Designing a Nanobody Against the Ribosomal Silencing Factor RsfS

The target is ribosomal silencing factor RsfS from Candidatus Cloacimonadota: MEPKLEEKVASIINWMKEKKAENIVSINVAGKSDYTDYLIICSGSGELHNRAIADNIKDKAEEHDFGKYAVEGYDNGVWILMDFIDIIVHIFTEEKRKYYEIEDIWNINSKRFSEKKEENGQR

The starting nanobody, numbered sequentially along its chain, is: QVQLVESGGGLVQPGGSLRLSCAASRSLSDFMVVGWYRQAPGKERESVASHIGLRYTLYADSVKGRFTISRDNAKNTVYLQMNSLKPEDTAVYYCTTIDKDTVKQSWGQGTQVTVSS

Folding the sequences together gives this model.
Amino acid sequence: MEPKLEEKVASIINWMKEKKAENIVSINVAGKSDYTDYLIICSGSGELHNRAIADNIKDKAEEHDFGKYAVEGYDNGVWILMDFIDIIVHIFTEEKRKYYEIEDIWNINSKRFSEKKEENGQR
Amino acid sequence: QVQLVESGGGLVQPGGSLRLSCAASRSLSDFMVVGWYRQAPGKERESVASHIGLRYTLYADSVKGRFTISRDNAKNTVYLQMNSLKPEDTAVYYCTTIDKDTVKQSWGQGTQVTVSS
Repeated sequence: MEPKLEEKVASIINWMKEKKAENIVSINVAGKSDYTDYLIICSGSGELHNRAIADNIKDKAEEHDFGKYAVEGYDNGVWILMDFIDIIVHIFTEEKRKYYEIEDIWNINSKRFSEKKEENGQR
Repeated sequence: QVQLVESGGGLVQPGGSLRLSCAASRSLSDFMVVGWYRQAPGKERESVASHIGLRYTLYADSVKGRFTISRDNAKNTVYLQMNSLKPEDTAVYYCTTIDKDTVKQSWGQGTQVTVSS
């Protein structure tokens, strides 16, 4: 059985934190978007780091039965988009995130959060 | 490289409608983002509507409910349907893309939209 939306959002954020993603923002876009409910945005330090974040999310989402998904931009590593249908994940280098003014492009007041959590479950 | 050619701008009365078109020289599937920005005289260019990936659309609050972005993949064309136009919508409207592979942003030449009595 597919996890509830809120559980999926929390899980993706945790998986980002496991790979030390920075500036994690989740934005509830229900009622503002035609087909998705959440946008989750984070930054890695470079292409390799971004791919590692994406890999962890992909592997964990498959393990937890999140269903079908699509990934775009994996090979460039500068901007990776992961489409889980009800959630869209964006992984940017910090430089490109600032260049595109991501929150301004989306015209959404983001709810910024950052949780202090130990990277402990990934062995 | 991509060429983007906008068309459909013009003069229209308040409350009227226009449909902008942007013909791309490549498949729309090559782009992470296709979208519309506008720039009024003396103002900074601002995002109006964006189509991100295959499914996600976003609108500026000032145009939500009045403007609709759409695409015709067979014609490599992106559209902006603008309804209930207001004088404050007067601007040059630019089509833009961001390439999936190079992450380079490209811009069309712009098309003038003027909303005036």

All structures and effects on binding are computational predictions, plausible estimates rather than measurements.

The first design introduces L58Y in the binder's CDR2, where Leu58 rests against the target's Trp106. This presumably makes the binder inferior to the starting design, which remains the running best. Tyr58 keeps that contact and adds the target's Ile105, but the binder's Lys100 loses a hydrogen bond to the backbone at target Asn76, which may offset the extra packing.

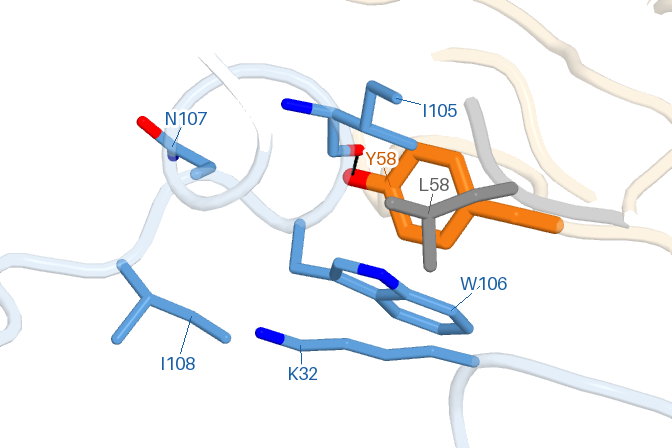
L58Y is shown near target Ile105 and Trp106, with the old side chain gray, the new one orange and target residues blue. Throughout, dashed lines are the polar contacts of just the one model drawn; a bond that most other predictions lack is treated as absent in the text.

Y56R replaces a CDR2 tyrosine lying against the target's Tyr35, Thr36, Ile88 and Trp106. When it is modeled, the complex is stabilized, and this design becomes the running best. The binder shifts, and Arg56 forms a salt bridge with target Asp83, hydrogen-bonds to the backbone of Tyr35 and Ile85, and still touches Ile88. Arginine probably suits this site because its long stem packs while its charged tip reaches the acid.

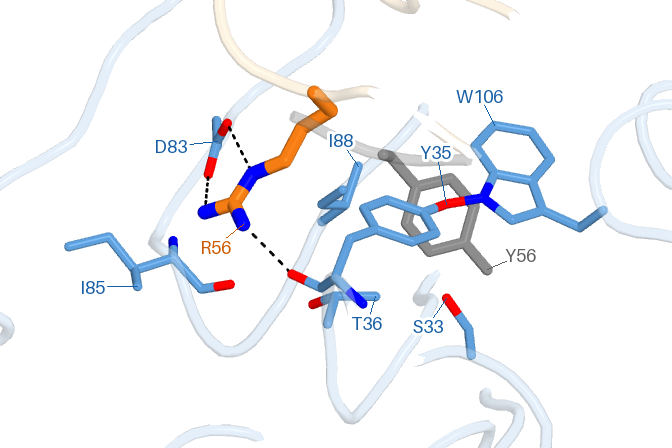
Y56R is shown with target Tyr35, Asp83, Ile85 and Ile88.

V33D+K100S alters the binder's Val33 in CDR1, which touches target Ile105, and Lys100 in CDR3, which pairs with target Glu72. With both introduced, the complex is predicted to be far weaker. No reliable binding arrangement emerges. Placing a charge against a hydrophobic surface and removing a salt bridge could each be costly, and their effects cannot be separated.

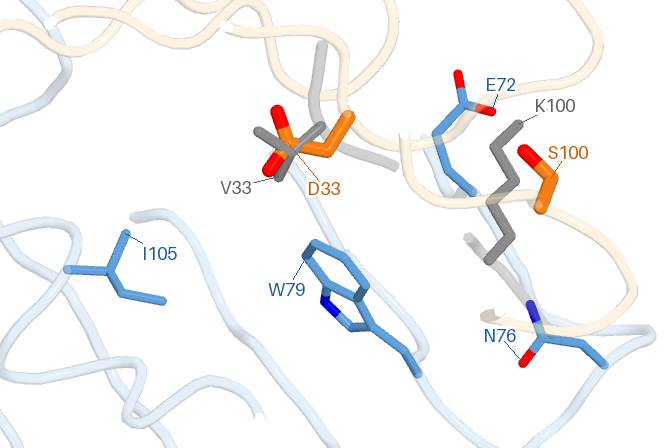
V33D+K100S is shown with target Glu72, Trp79 and Ile105.

L54R+R56F changes two CDR2 residues: Leu54, which touches target Glu72 and shares a backbone hydrogen bond with it, and Arg56, the partner of target Asp83. The computed verdict is a loss. The binder moves, with Arg54 keeping the Glu72 contacts and Phe56 settling against the target's Thr36, Leu39 and Ile88. New polar contacts elsewhere apparently fail to repay the missing salt bridge, although either change could contribute.

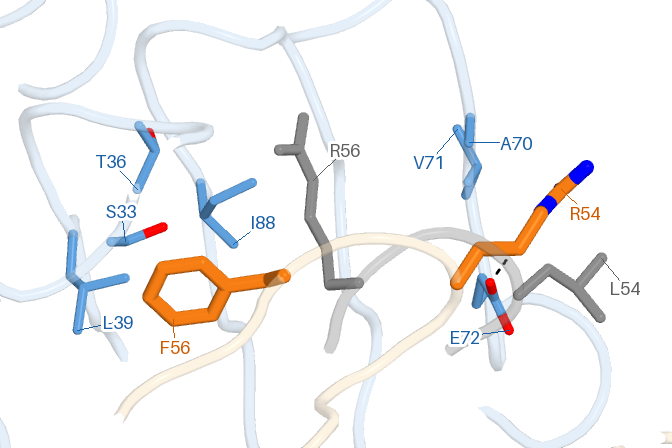
L54R+R56F is shown with target Thr36, Leu39, Glu72 and Ile88.

I98N replaces a CDR3 isoleucine that sits against the target's Trp79 and Tyr100. Predicted binding surpasses that of the running best, and the change is carried forward with Y56R. Asn98 retains only Trp79, while the binder's Tyr37 and Val103 gain contacts with target Asp104 and Tyr99, respectively. A more polar residue may let the loop settle differently, but hydrogen bonds are also lost, and the contacts offer no clear explanation.

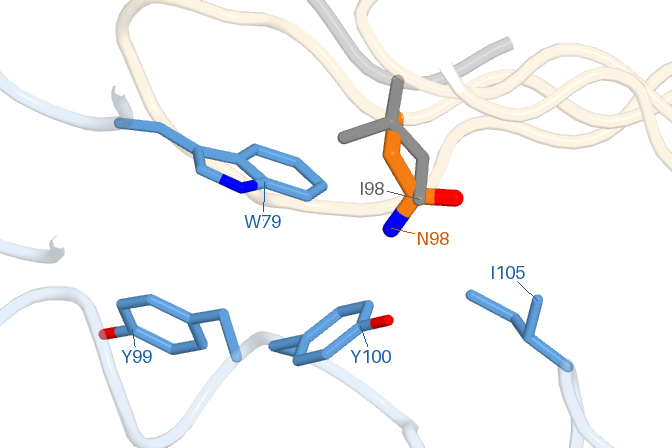
I98N is shown with target Trp79, Tyr99 and Tyr100.

M32W+D101N changes Met32 in CDR1, which lies across the target's Glu72, Trp79 and Leu81, and Asp101 in CDR3, which hydrogen-bonds to target Asn76. The pair presumably leaves the binder far inferior to the running best. The prediction finds no dependable placement on the target. A rigid indole may not fit where flexible methionine does, though the loss of aspartate's charge could also matter.

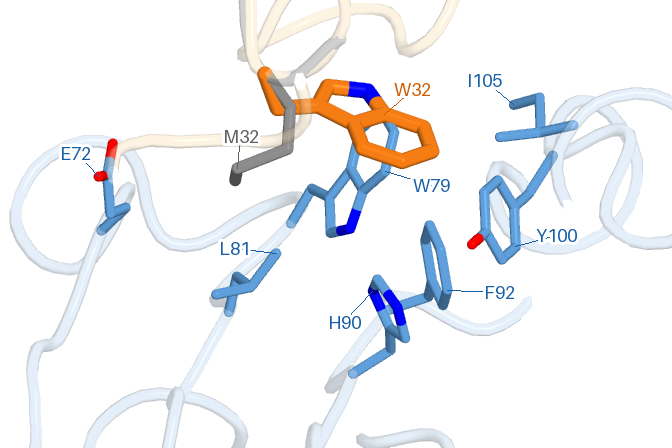
M32W is laid onto the earlier design's pose, near target Glu72, Trp79 and Leu81.

V33W enlarges the CDR1 valine that now touches both Trp79 and Ile105 of the target. In the model, the complex is destabilized. Trp33 finds no consistent partner, the binder's Arg56 leaves target Ile85 and Ile88, and its Asp61 approaches the like-charged target Asp34. The ring is probably too bulky for the space valine fills.

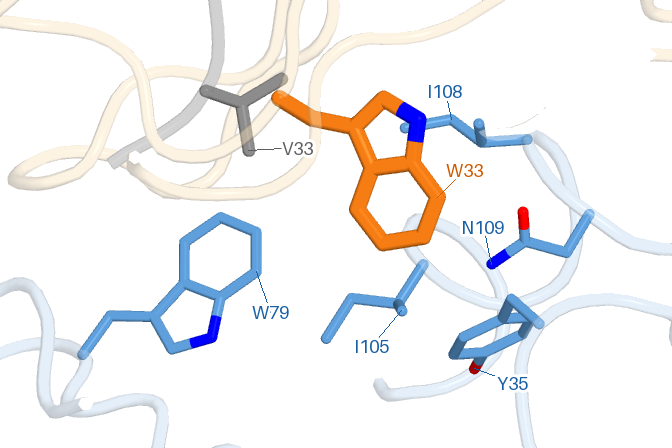
V33W is shown with target Tyr35, Trp79 and Ile105.

M32Y puts an aromatic ring in place of the CDR1 methionine that contacts target Glu72, Trp79 and Leu81. The resulting complex is expected to be much weaker. It has no well-defined geometry, and because this change stands alone, it suggests that position 32 accommodates a broad, rigid side chain poorly.

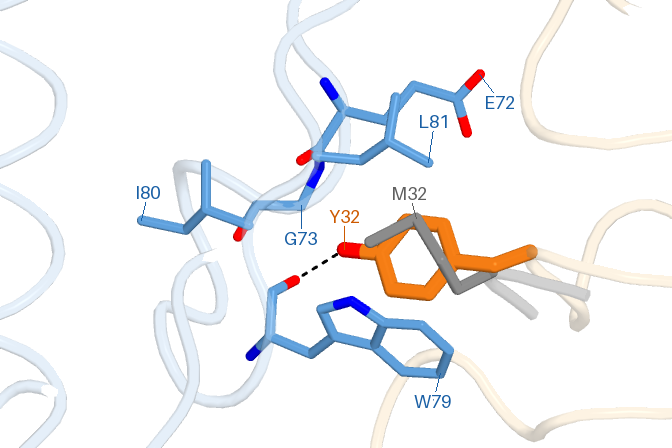
M32Y is shown with target Glu72, Trp79 and Leu81.

R56F, now on its own, removes the binder arginine that bridges to target Asp83, bonds to the Ile85 backbone and touches Ile88. The predicted verdict is a loss. Phe56 lies against the target's Ser33, Tyr35, Thr36, Ile88 and Trp106, much as the original tyrosine did. Both aromatics fare worse than arginine, implying that its polar interactions are worth more here than broad packing.

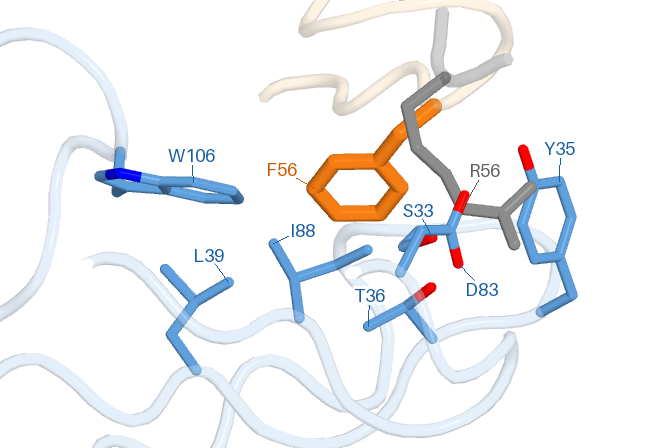
R56F is shown with target Tyr35, Asp83, Ile88 and Trp106.

M32I+R56F changes both the binder methionine beside target Glu72, Trp79 and Leu81 and the arginine paired with target Asp83. Computed binding trails far behind that of the running best. No credible arrangement is found. Since R56F alone is less damaging, Ile32 probably adds to the harm, perhaps because it branches close to the backbone and lacks methionine's reach.

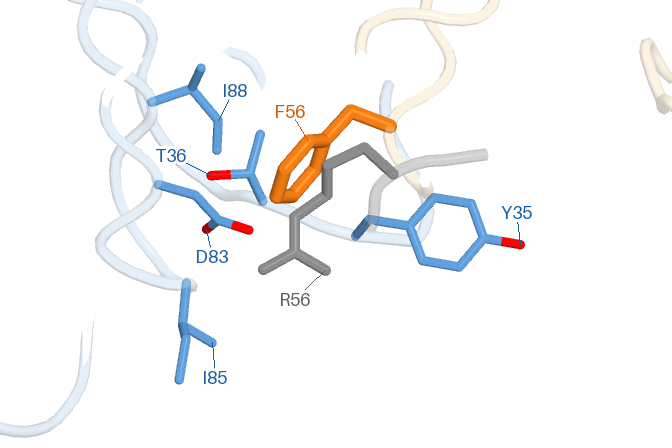
R56F, from the M32I+R56F design, is shown with target Asp83, Ile85 and Ile88.

M32L is a conservative change to the same CDR1 methionine, with its contacts to target Glu72, Trp79 and Leu81. It presumably makes the binder inferior to the running best. Leu32 keeps Glu72 and Trp79 but no longer reaches Leu81, while the binder's Val33 loses target Ile105 and its Lys100 loses the salt bridge to Glu72. Taken together, the variants at position 32 suggest that a long, unbranched shape matters as well as hydrophobicity.

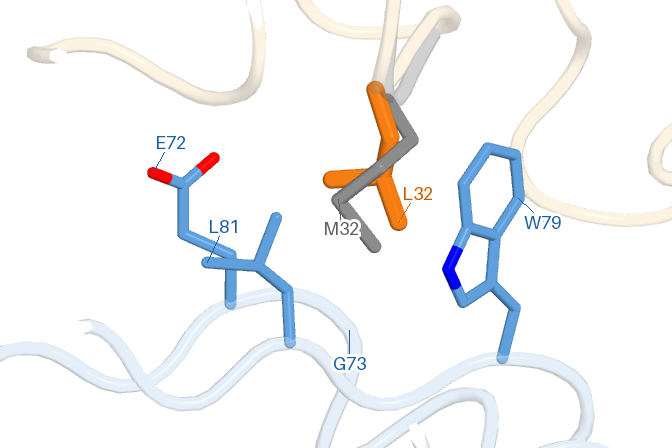
M32L is shown with target Glu72, Trp79 and Leu81.

S50P+Y59V alters two CDR2 residues with little direct contact, as Ser50 only grazes target Ile105 and Tyr59 only grazes Asn107. Modeling the pair destabilizes the complex. Pro50 meets target Tyr35, which Val59 merely brushes. Although the binder gains hydrogen bonds to the Ile105 backbone, its Leu54 loses target Glu72 and its Arg56 loses Ile88, so one or both changes may distort CDR2.

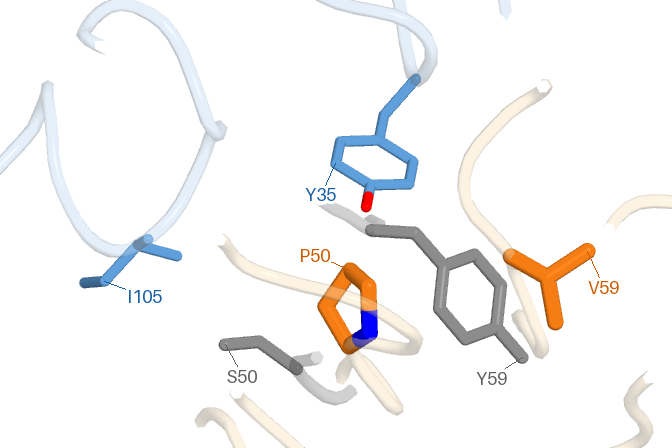
S50P+Y59V is shown with target Tyr35 and Ile105.

V103A shortens a CDR3 valine nestled among the target's Trp79, Phe92, Lys96, Tyr99 and Tyr100. With this change, the predicted complex is far weaker. Ala103 no longer touches Phe92 or Tyr100. Removing two methyl groups probably leaves this largely aromatic pocket underfilled, marking the valine as a hydrophobic anchor.

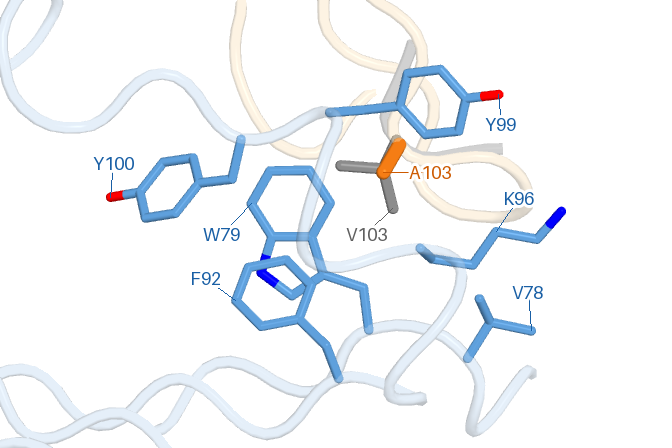
V103A is shown with target Trp79, Phe92, Tyr99 and Tyr100.

R56S+D99G shrinks the binder's Arg56, engaged with target Asp83, Ile85 and Ile88, and its Asp99 in CDR3, which lightly touches target Trp79. The computed verdict is a large loss. Ser56 only skims the target's Tyr35 and Ile88, and Gly99 remains marginal, although the binder's Arg55 picks up hydrogen bonds to the target backbone. Serine supplies neither the salt bridge nor much packing, a likely cause, but glycine may also loosen CDR3.

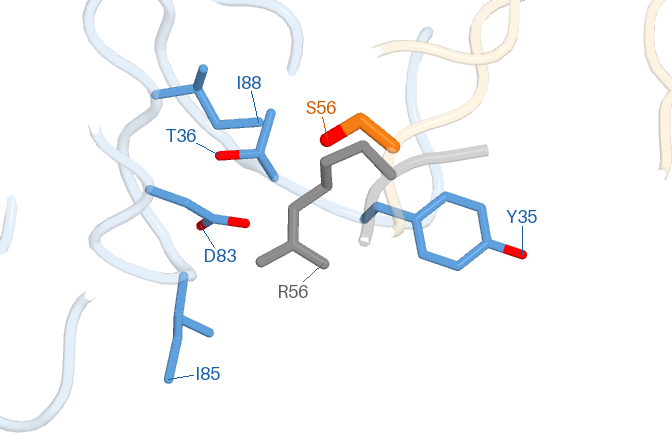
R56S, from the R56S+D99G design, is shown with target Tyr35, Asp83 and Ile88.

L58Y+K100R changes the binder's Leu58, now against target Ser33, Ile105 and Trp106, and Lys100, which bridges to target Glu72. Predicted binding surpasses that of the running best, and both changes are kept. Tyr58 touches the target's Lys32, Ile105 and Trp106 and hydrogen-bonds to Asn107, while Arg100 preserves the salt bridge. The binder's framework Ser47 also gains hydrogen bonds to target Ile105 and Asn107. Because L58Y alone was unfavorable in the starting design, the gain may come from Arg100, from a setting that now suits tyrosine, or from both.

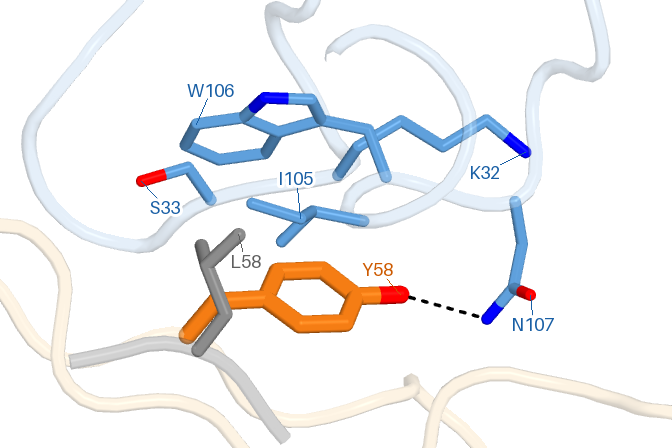
L58Y, from the L58Y+K100R design, is shown with target Lys32, Ile105, Trp106 and Asn107.

S50N+L54F enlarges two CDR2 residues, Ser50 at the edge of target Ile105 and Leu54 against target Glu72. The binder is presumably on par with the running best, which is retained. Asn50 makes fuller contact with Ile105, and Phe54 keeps the Glu72 backbone hydrogen bond, an interaction that needs no particular side chain. The binder's Arg56 regains target Ile85 while its Tyr58 loses the bond to Asn107, so gains and losses may cancel.

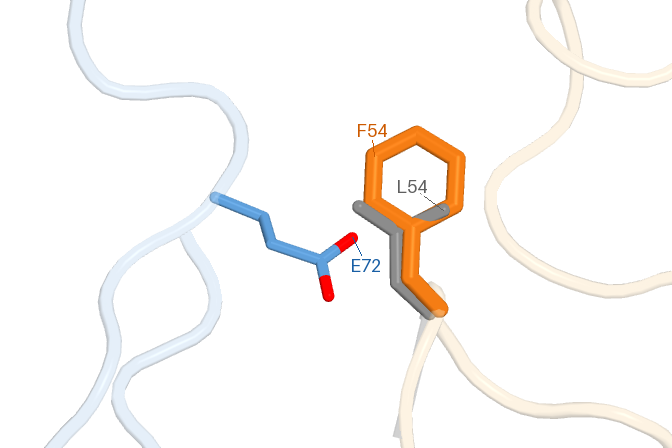
L54F, from the S50N+L54F design, is shown with target Glu72.

The best design overall carries Y56R+L58Y+I98N+K100R and is predicted to bind far better than the starting nanobody, with a confidently modeled interface. Its sequence is: QVQLVESGGGLVQPGGSLRLSCAASRSLSDFMVVGWYRQAPGKERESVASHIGLRRTYYADSVKGRFTISRDNAKNTVYLQMNSLKPEDTAVYYCTTNDRDTVKQSWGQGTQVTVSS

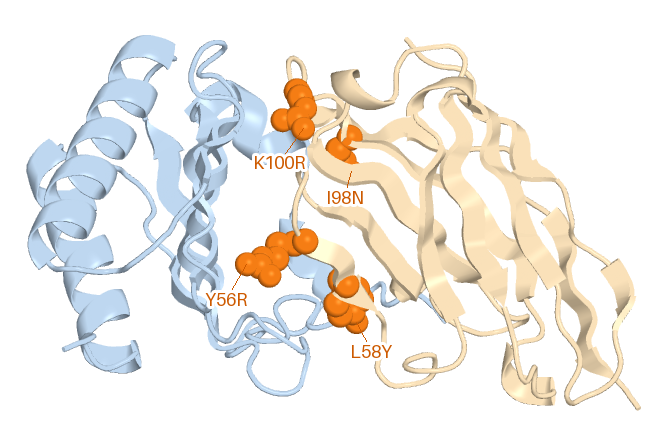
The final complex is shown with the target pale blue, the binder pale orange and side chains that differ from the start as orange spheres.

The predictions favor a binder that fits closely around the target's Trp79 and pairs positive charges with its acids. The hydrophobic contacts call for flexible methionine at binder position 32, against target Trp79 and Leu81, compact valine at 33, against Trp79 and Ile105, and valine at 103, filling the pocket formed by Trp79, Phe92 and Tyr100. Arginine at binder position 56 suits target Asp83 and Ile88, and a basic residue at 100 meets Glu72. Asparagine is preferred to isoleucine at 98, for unclear reasons, while tyrosine at 58, beside target Ile105 to Asn107, is supported only in the later design that also carries Arg100.

The same predictions argue against aromatic or branched residues at binder position 32, bulk at 33, a smaller side chain at 103, and giving up the charge at 56. Aspartate at 33 and proline at 50 are also suspect, though each was tried only alongside another change.